# Nanobody mutants against 1,4-dihydroxy-6-naphthoate synthase

Target, the Bacillales enzyme or possibly one domain of it: MESQYDLFTKIFLDTDQEKTSVVETVSMIAKGSVTGSTILTEQAEIFIFNNGDFFEEKRNQGSDEFLYYRYYLDIEPIEDVDEKVYIAEISKLLAKLWDSGFKAIASCDFEDEFPRKGGYNFEER

Starting nanobody (VHH): DVQLQESGGGLVQAGGSLRLSCAASGSLSDAFFVGWWRQAPGKEREFVARINNLGITYLADSVKGRFTISIDSAENTLALQMNRLKPEDTAVYYCFAIDDLTYWGQGTQVTVSS

Backbone model:
Amino acid sequence: MESQYDLFTKIFLDTDQEKTSVVETVSMIAKGSVTGSTILTEQAEIFIFNNGDFFEEKRNQGSDEFLYYRYYLDIEPIEDVDEKVYIAEISKLLAKLWDSGFKAIASCDFEDEFPRKGGYNFEER
Amino acid sequence: DVQLQESGGGLVQAGGSLRLSCAASGSLSDAFFVGWWRQAPGKEREFVARINNLGITYLADSVKGRFTISIDSAENTLALQMNRLKPEDTAVYYCFAIDDLTYWGQGTQVTVSS
């Protein structure tokens, strides 16, 4: 039952919304409980941080723009979480963030398992 | 499973107003968010506005102050009131609802002539 992989996931997140609005939105999408800037779900704890590297002029420029997004989420799996369930739930979170108007890019050792390979292979329609 | 149908699009002069509606086959009050995206020809789709199940709204900066989003729970419809329209608002407007999945409408054309 133990995970064979490090499931830690970082999501770089950009919006002009204030952090409190971001926490509320992520908690609703992830169906989680909020304590401060931490959200607990059945699969993970989600920590929301201001990105110290945020830079207005760079957050919309180039393939590495995500490094300059306003926020990031550090997502830590709950002990003994089912790997497939965790990946499925974070995948749904990522897709809903996109549909909610956020820019979002996921970074982890297995980002290819996420839709759009974590957002690096973005397709417009 | 939710089916969404937009209406109210059309041609309007710059400075004019339009009201878009989105009718749903399922309860909009059960969705976490409902809202609008738009896409102009040759451009990436653009977020316009959303409203959550507590009535809290978020609008894109490009439309803030000119557009208003609302839900009529009794009629189970989502509305977008668009005032002081500009040619830059010309696009196909898509209604969306987010629950376990995201559901999309087919879109309604809004054309703002200068």

The target site combines two helical stretches, S21 to I29 and K96 to S100, with loop residues including Q17, K31, G101 and F102. All three CDRs reach it, along with framework residues W37, F47 and W104. Numbering runs sequentially along each chain, not by an antibody scheme, and mutations always refer to the binder.

Every structure and binding change here is a computational prediction, unconfirmed by measurement. Each mutant is made from the running best and compared with it.

## 1. Y58→F, I98→A

Combining Y58→F in CDR2 with I98→A in CDR3 scores far below the starting design. Originally, Y58 rests against target Q17, and I98 against target K96 and D99. The mutant cannot be placed reliably. It loses both a hydroxyl and most of an aliphatic side chain, and either loss could be responsible.

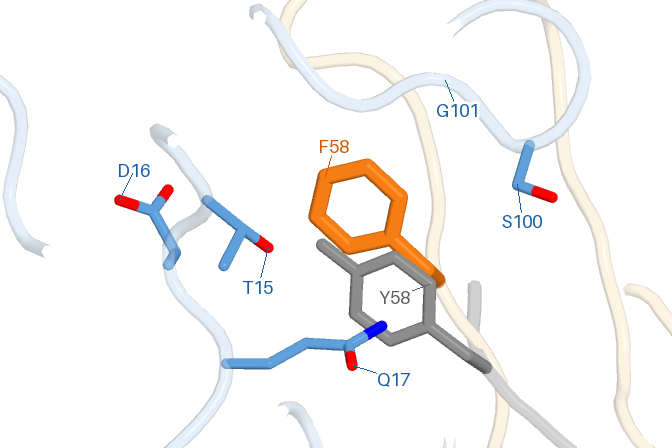
Y58→F near target Q17, S100 and G101, with the old side chain gray, the new one orange and target residues blue. In every panel, a dashed line is a polar contact in that particular model; a bond that most other predictions lack is treated as absent in the text.

## 2. L54→S

L54→S in CDR2 scores about level with the running best. Leucine only grazes target E24, and the smaller serine makes no consistent contact. Binder F32 picks up packing against target M28, without evident benefit.

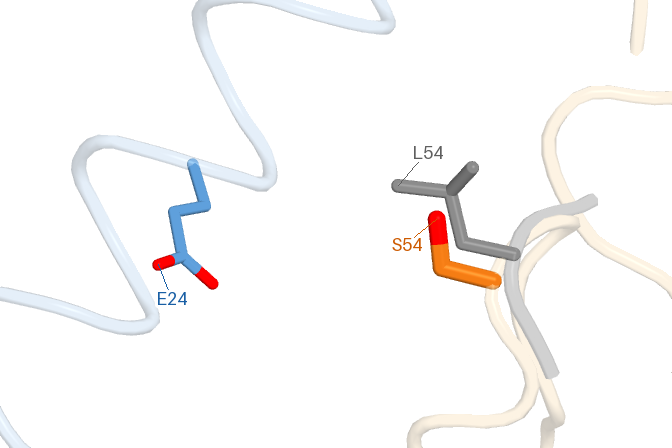
L54→S beside target E24.

## 3. L54→D

With L54→D, the mutant scores neither above nor below the running best to any real degree. Aspartate replaces the glancing contact with a negative charge near target E24. Like charges repel, but this position may be peripheral enough for the side chain to avoid the cost.

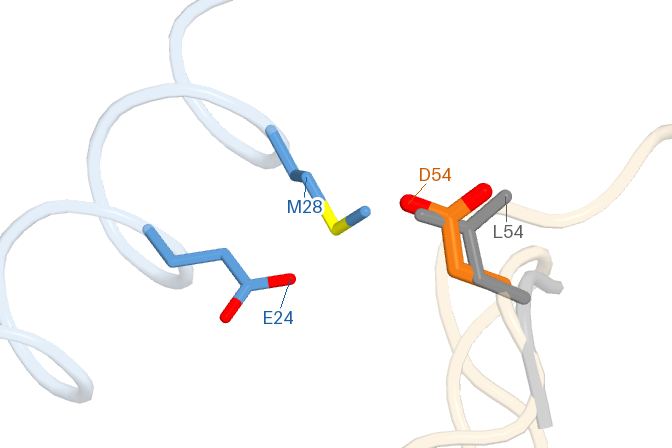
L54→D with target E24 and M28.

## 4. N53→P, D99→R

N53→P in CDR2 and D99→R in CDR3 together score far below the running best. N53 brushes target M28, and the backbone of binder D99 hydrogen-bonds to target K96. No dependable pose emerges for the mutant. Proline may distort CDR2, or the new positive charge may sit poorly near the lysine.

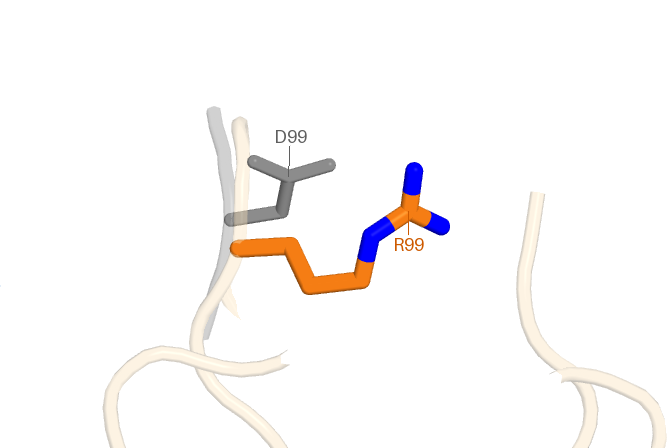
Binder D99→R, with no target residue close enough to be drawn.

## 5. Y58→P, F96→Y, I98→P, D100→R

Y58→P in CDR2, with F96→Y, I98→P and D100→R in CDR3, scores far below the running best. The mutations replace the residues packing on target Q17, K96 and D99, including the marginal F96, and reverse the charge that pairs with target K31. The binding mode becomes uncertain. Two prolines and a broken salt bridge offer several possible causes.

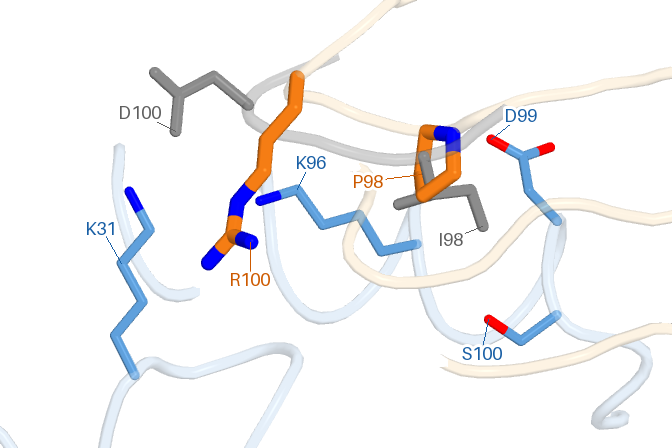
D100→R and I98→P laid onto the earlier design's pose, with target K31, K96, D99 and S100.

## 6. Y58→F, T102→S

The pair Y58→F and T102→S scores far below the running best. In CDR3, binder T102 both hydrogen-bonds to and packs against target D99, while Y58 lies on target Q17. Although the mutations remove only a methyl and a hydroxyl, no convincing complex results. Y58→F is shared with mutant 1, which makes it a suspect, but it is not tested alone.

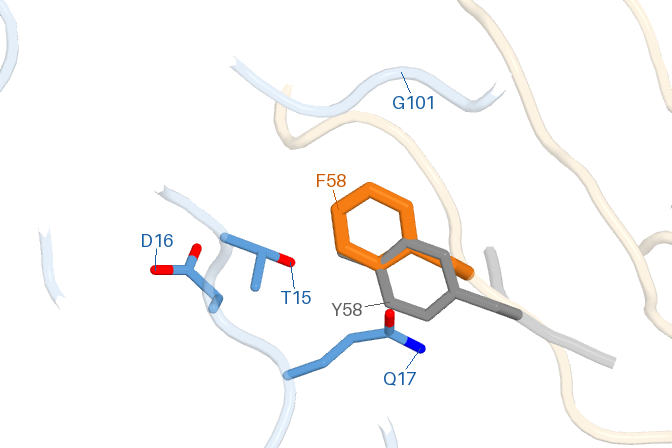
Y58→F near target T15, D16, Q17 and G101.

## 7. F32→I

F32→I in CDR1 scores above the starting design and becomes the running best. Phenylalanine lies against target K31, whereas isoleucine packs on target M28. A compact aliphatic group probably suits this hydrophobic part of the helix better than the ring does. As a single mutation, it can take the credit.

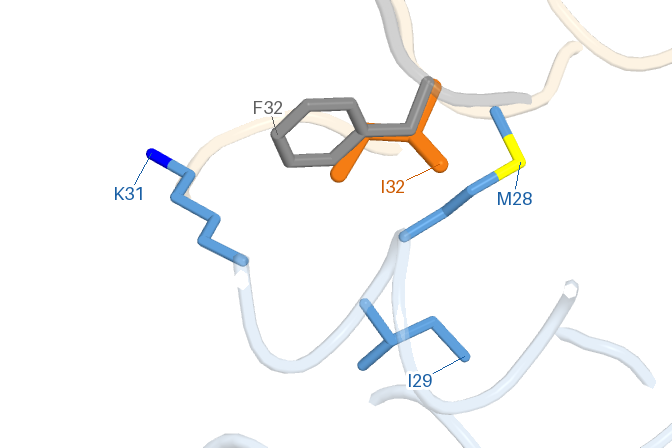
F32→I with target M28, I29 and K31.

## 8. I32→L, F33→Q, R50→H, Y58→T

Changing CDR1 with I32→L and F33→Q, and CDR2 with R50→H and Y58→T, gives a mutant that scores far below the running best. The CDR1 pair had covered target M28, T25 and I29, while R50 engaged target S100 and Y58 met Q17. The new pose is unreliable. Polar glutamine on a hydrophobic patch and histidine's shorter reach are both plausible liabilities.

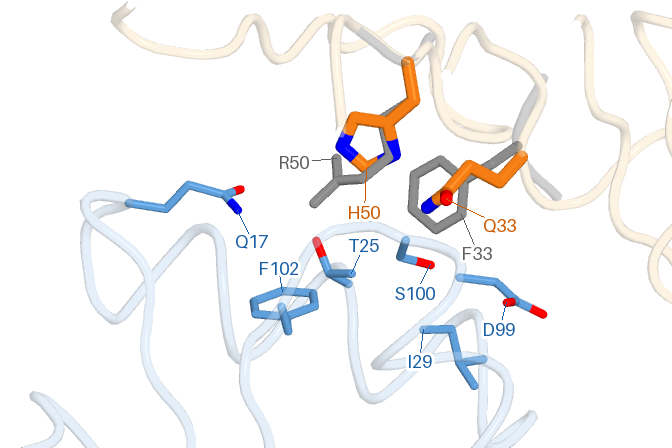
R50→H and F33→Q laid onto the earlier design's pose, with target Q17, T25, I29, S100 and F102.

## 9. R50→M

On its own, R50→M in CDR2 scores far below the running best. Arginine packs against target S100 and hydrogen-bonds to its backbone, and with methionine the binder has no well-defined placement. Methionine keeps a long, flexible chain but lacks the charged, hydrogen-donating guanidinium group, so that group appears to be the important part.

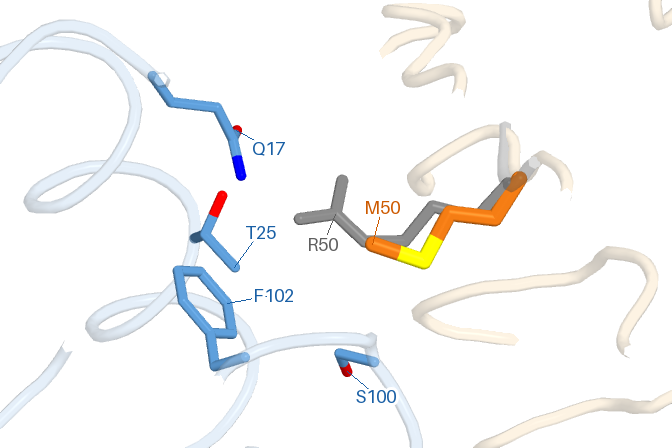
R50→M laid onto the earlier design's pose, with target Q17, T25, S100 and F102.

## 10. R50→D, I98→V, D99→E, D100→N

R50→D, together with I98→V, D99→E and D100→N in CDR3, scores far below the running best. The original residues hold target S100, K96 and D99 and form the salt bridge to K31, and the mutant finds no trustworthy pose. Given mutant 9, losing R50 may be enough, so little can be learned about the milder CDR3 mutations.

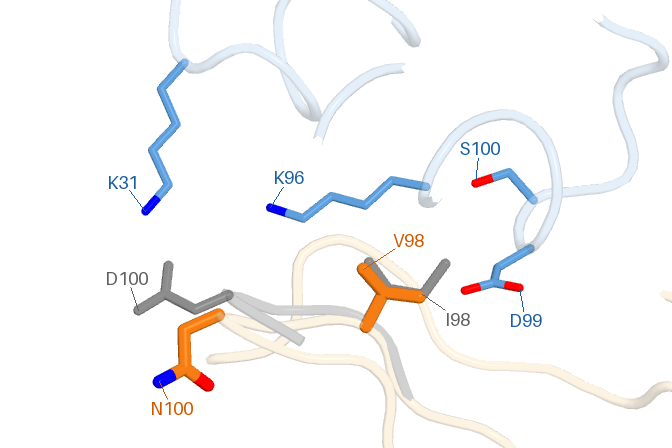
I98→V and D100→N laid onto the earlier design's pose, with target K31, K96, D99 and S100.

## 11. F33→V, F96→Y

A mutant carrying F33→V in CDR1 and F96→Y in CDR3 scores far below the running best. F33 covers target T25 and I29, whereas binder F96 scarcely reaches target D99. The complex is no longer modelled with confidence. Valine may be too short for the helix, or the added hydroxyl may be hard to accommodate.

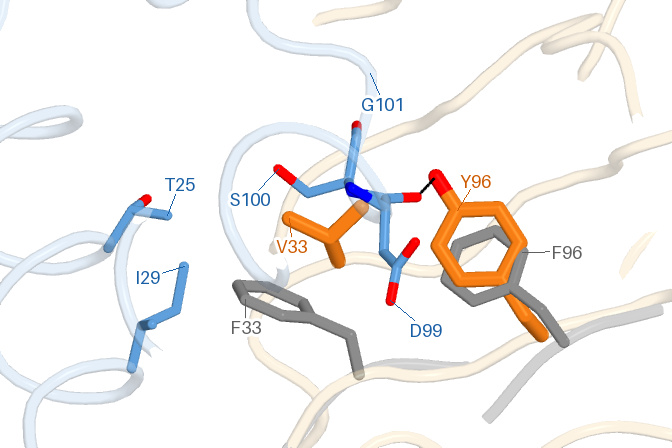
F96→Y and F33→V with target T25, I29, D99, S100 and G101.

## 12. F33→L, L54→S, I56→L, I98→M

F33→L in CDR1, L54→S and I56→L in CDR2, and I98→M in CDR3 together score above the running best, and all four are carried forward. L33 keeps the contact with target I29 but gives up T25. M98 still packs on target K96 and D99, though no longer on S100.

The new contacts center on target E24. L56 packs against it where isoleucine only skimmed it, and S54 and the unchanged N52 both hydrogen-bond to it. Neutral donors suit a carboxylate, which may explain the gain. However, L54→S alone makes no difference in mutant 2, so the credit belongs to the combination.

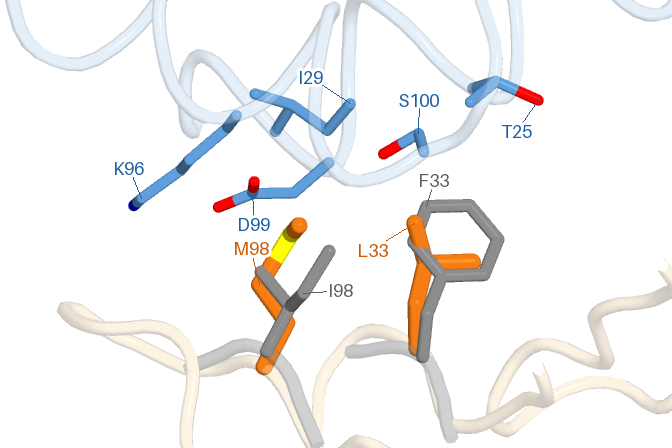
I98→M and F33→L with target T25, I29, K96, D99 and S100.

## 13. R50→Y, N52→Y, Y58→A, D100→S

R50→Y, N52→Y and Y58→A in CDR2, plus D100→S in CDR3, score far below the running best. These mutations replace the hydrogen-bond partners of target Q17, S100 and E24, the ring against Q17 and the acid paired with K31. The pose is left unresolved. Two new tyrosines may crowd the interface, although losing R50 could suffice.

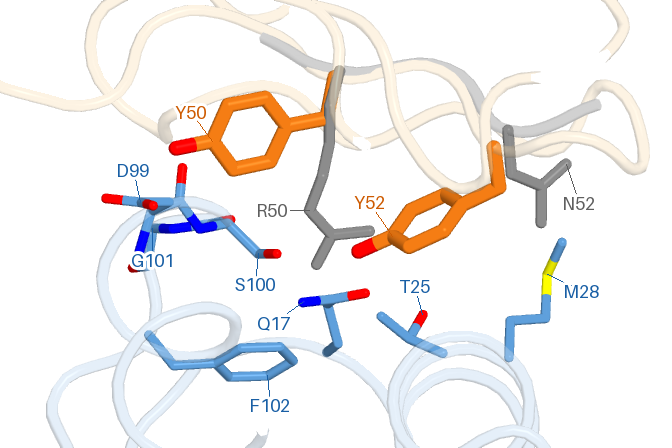
N52→Y and R50→Y laid onto the earlier design's pose, with target Q17, T25, M28 and S100.

## 14. I32→A, N53→S, Y58→D, T102→K

With mutations in all three CDRs, the set I32→A, N53→S, Y58→D and T102→K scores far below the running best. Beforehand, I32 and, faintly, N53 touch target M28, Y58 rests on Q17, and binder T102 bonds to target D99. No credible pose replaces that arrangement. Alanine offers less packing surface, and aspartate brings a negative charge toward target D16, but neither effect is isolated.

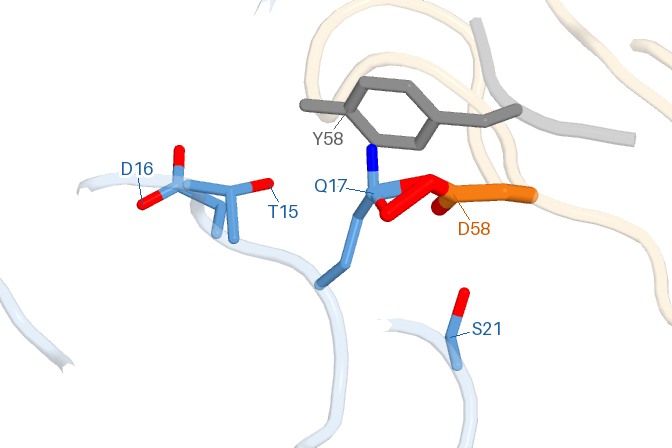
Y58→D near target T15, D16, Q17 and S21.

## 15. L33→I, N53→S

L33→I in CDR1 with N53→S in CDR2 scores above the running best and replaces it. The mutated positions keep their partners: I33 packs on target I29, and S53 just reaches M28. Elsewhere, R50 gains packing on target F102 and N52 now hydrogen-bonds to T25, while I32 leaves M28. A subtle reseating of the loops may account for the gain, which cannot be assigned to either mutation.

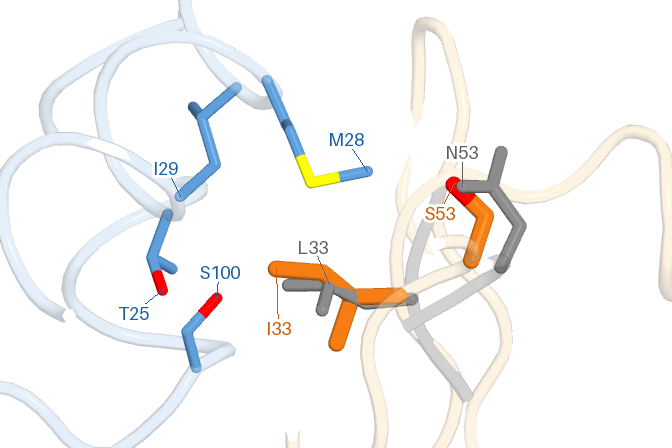
L33→I and N53→S with target T25, M28, I29 and S100.

## 16. N52→T

N52→T in CDR2 scores about the same as the running best and is not kept. Threonine preserves the packing on target M28 but loses the hydrogen bond to T25, while Y58 gains contact with target D16. Either the bond contributes little or the new packing offsets its loss.

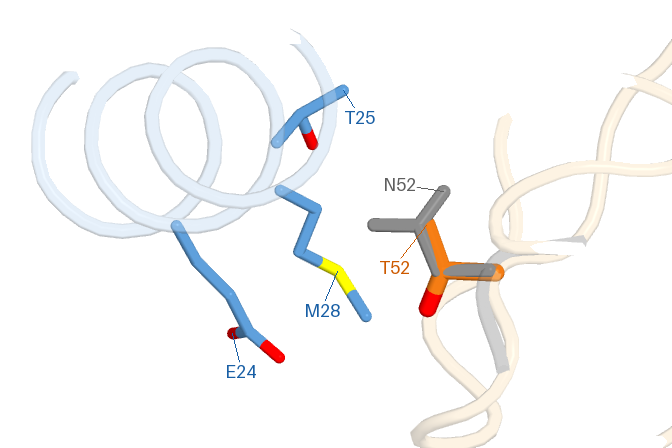
N52→T with target E24, T25 and M28.

## 17. A31→F

A31→F in CDR1 scores on a par with the running best, which stays in place. Neither alanine nor phenylalanine contacts the target consistently, so the extra hydrophobic surface seems to go unused. Binder I32 regains contact with target M28 to no apparent advantage.

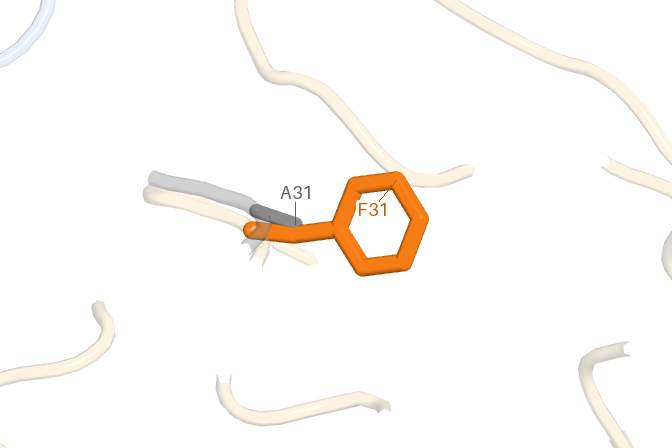
Binder A31→F, with no target residue near enough to be shown.

## The resulting design

Mutant 15 is the best overall. It scores far above the start and has a confidently predicted interface, with F32→I, F33→I, N53→S, L54→S, I56→L and I98→M.

Final sequence: DVQLQESGGGLVQAGGSLRLSCAASGSLSDAIIVGWWRQAPGKEREFVARINSSGLTYLADSVKGRFTISIDSAENTLALQMNRLKPEDTAVYYCFAMDDLTYWGQGTQVTVSS

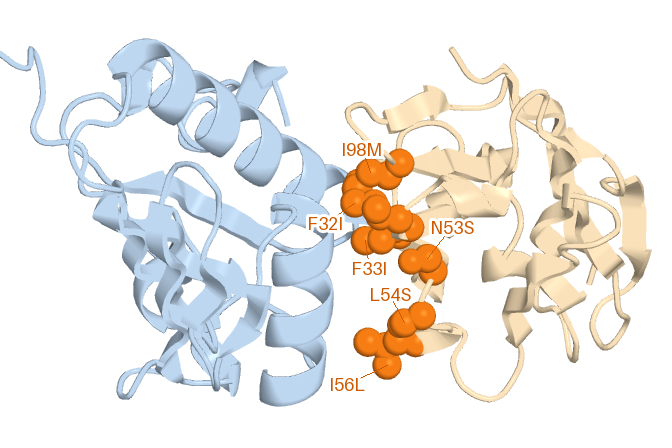
The whole final complex, with the target pale blue, the binder pale orange and side chains that differ from the start as orange spheres.

## What the target wants from a binder

The predictions favor keeping arginine at binder position 50, where it hydrogen-bonds to target Q17 and the S100 backbone and packs on S100 and F102. They also favor medium-sized aliphatic residues at 32 and 33, facing target M28 and I29. Around target E24 and T25, the best model uses small polar residues at 52 and 54 and leucine at 56, although 52 accepts threonine and 54 tolerates quite different side chains.

On the other helix, binder M98, T102, W37 and W104 surround target D99, and F47 covers target S100 and G101. Binder D100 supplies the acid for target K31. The framework contacts are never varied, so their importance is untested.

The predictions argue most directly against replacing R50. Every mutant that changes Y58, binder D100 or T102, or adds a CDR proline, also scores far below the running best, though always with other mutations present. Added bulk at binder position 31 brings no predicted benefit.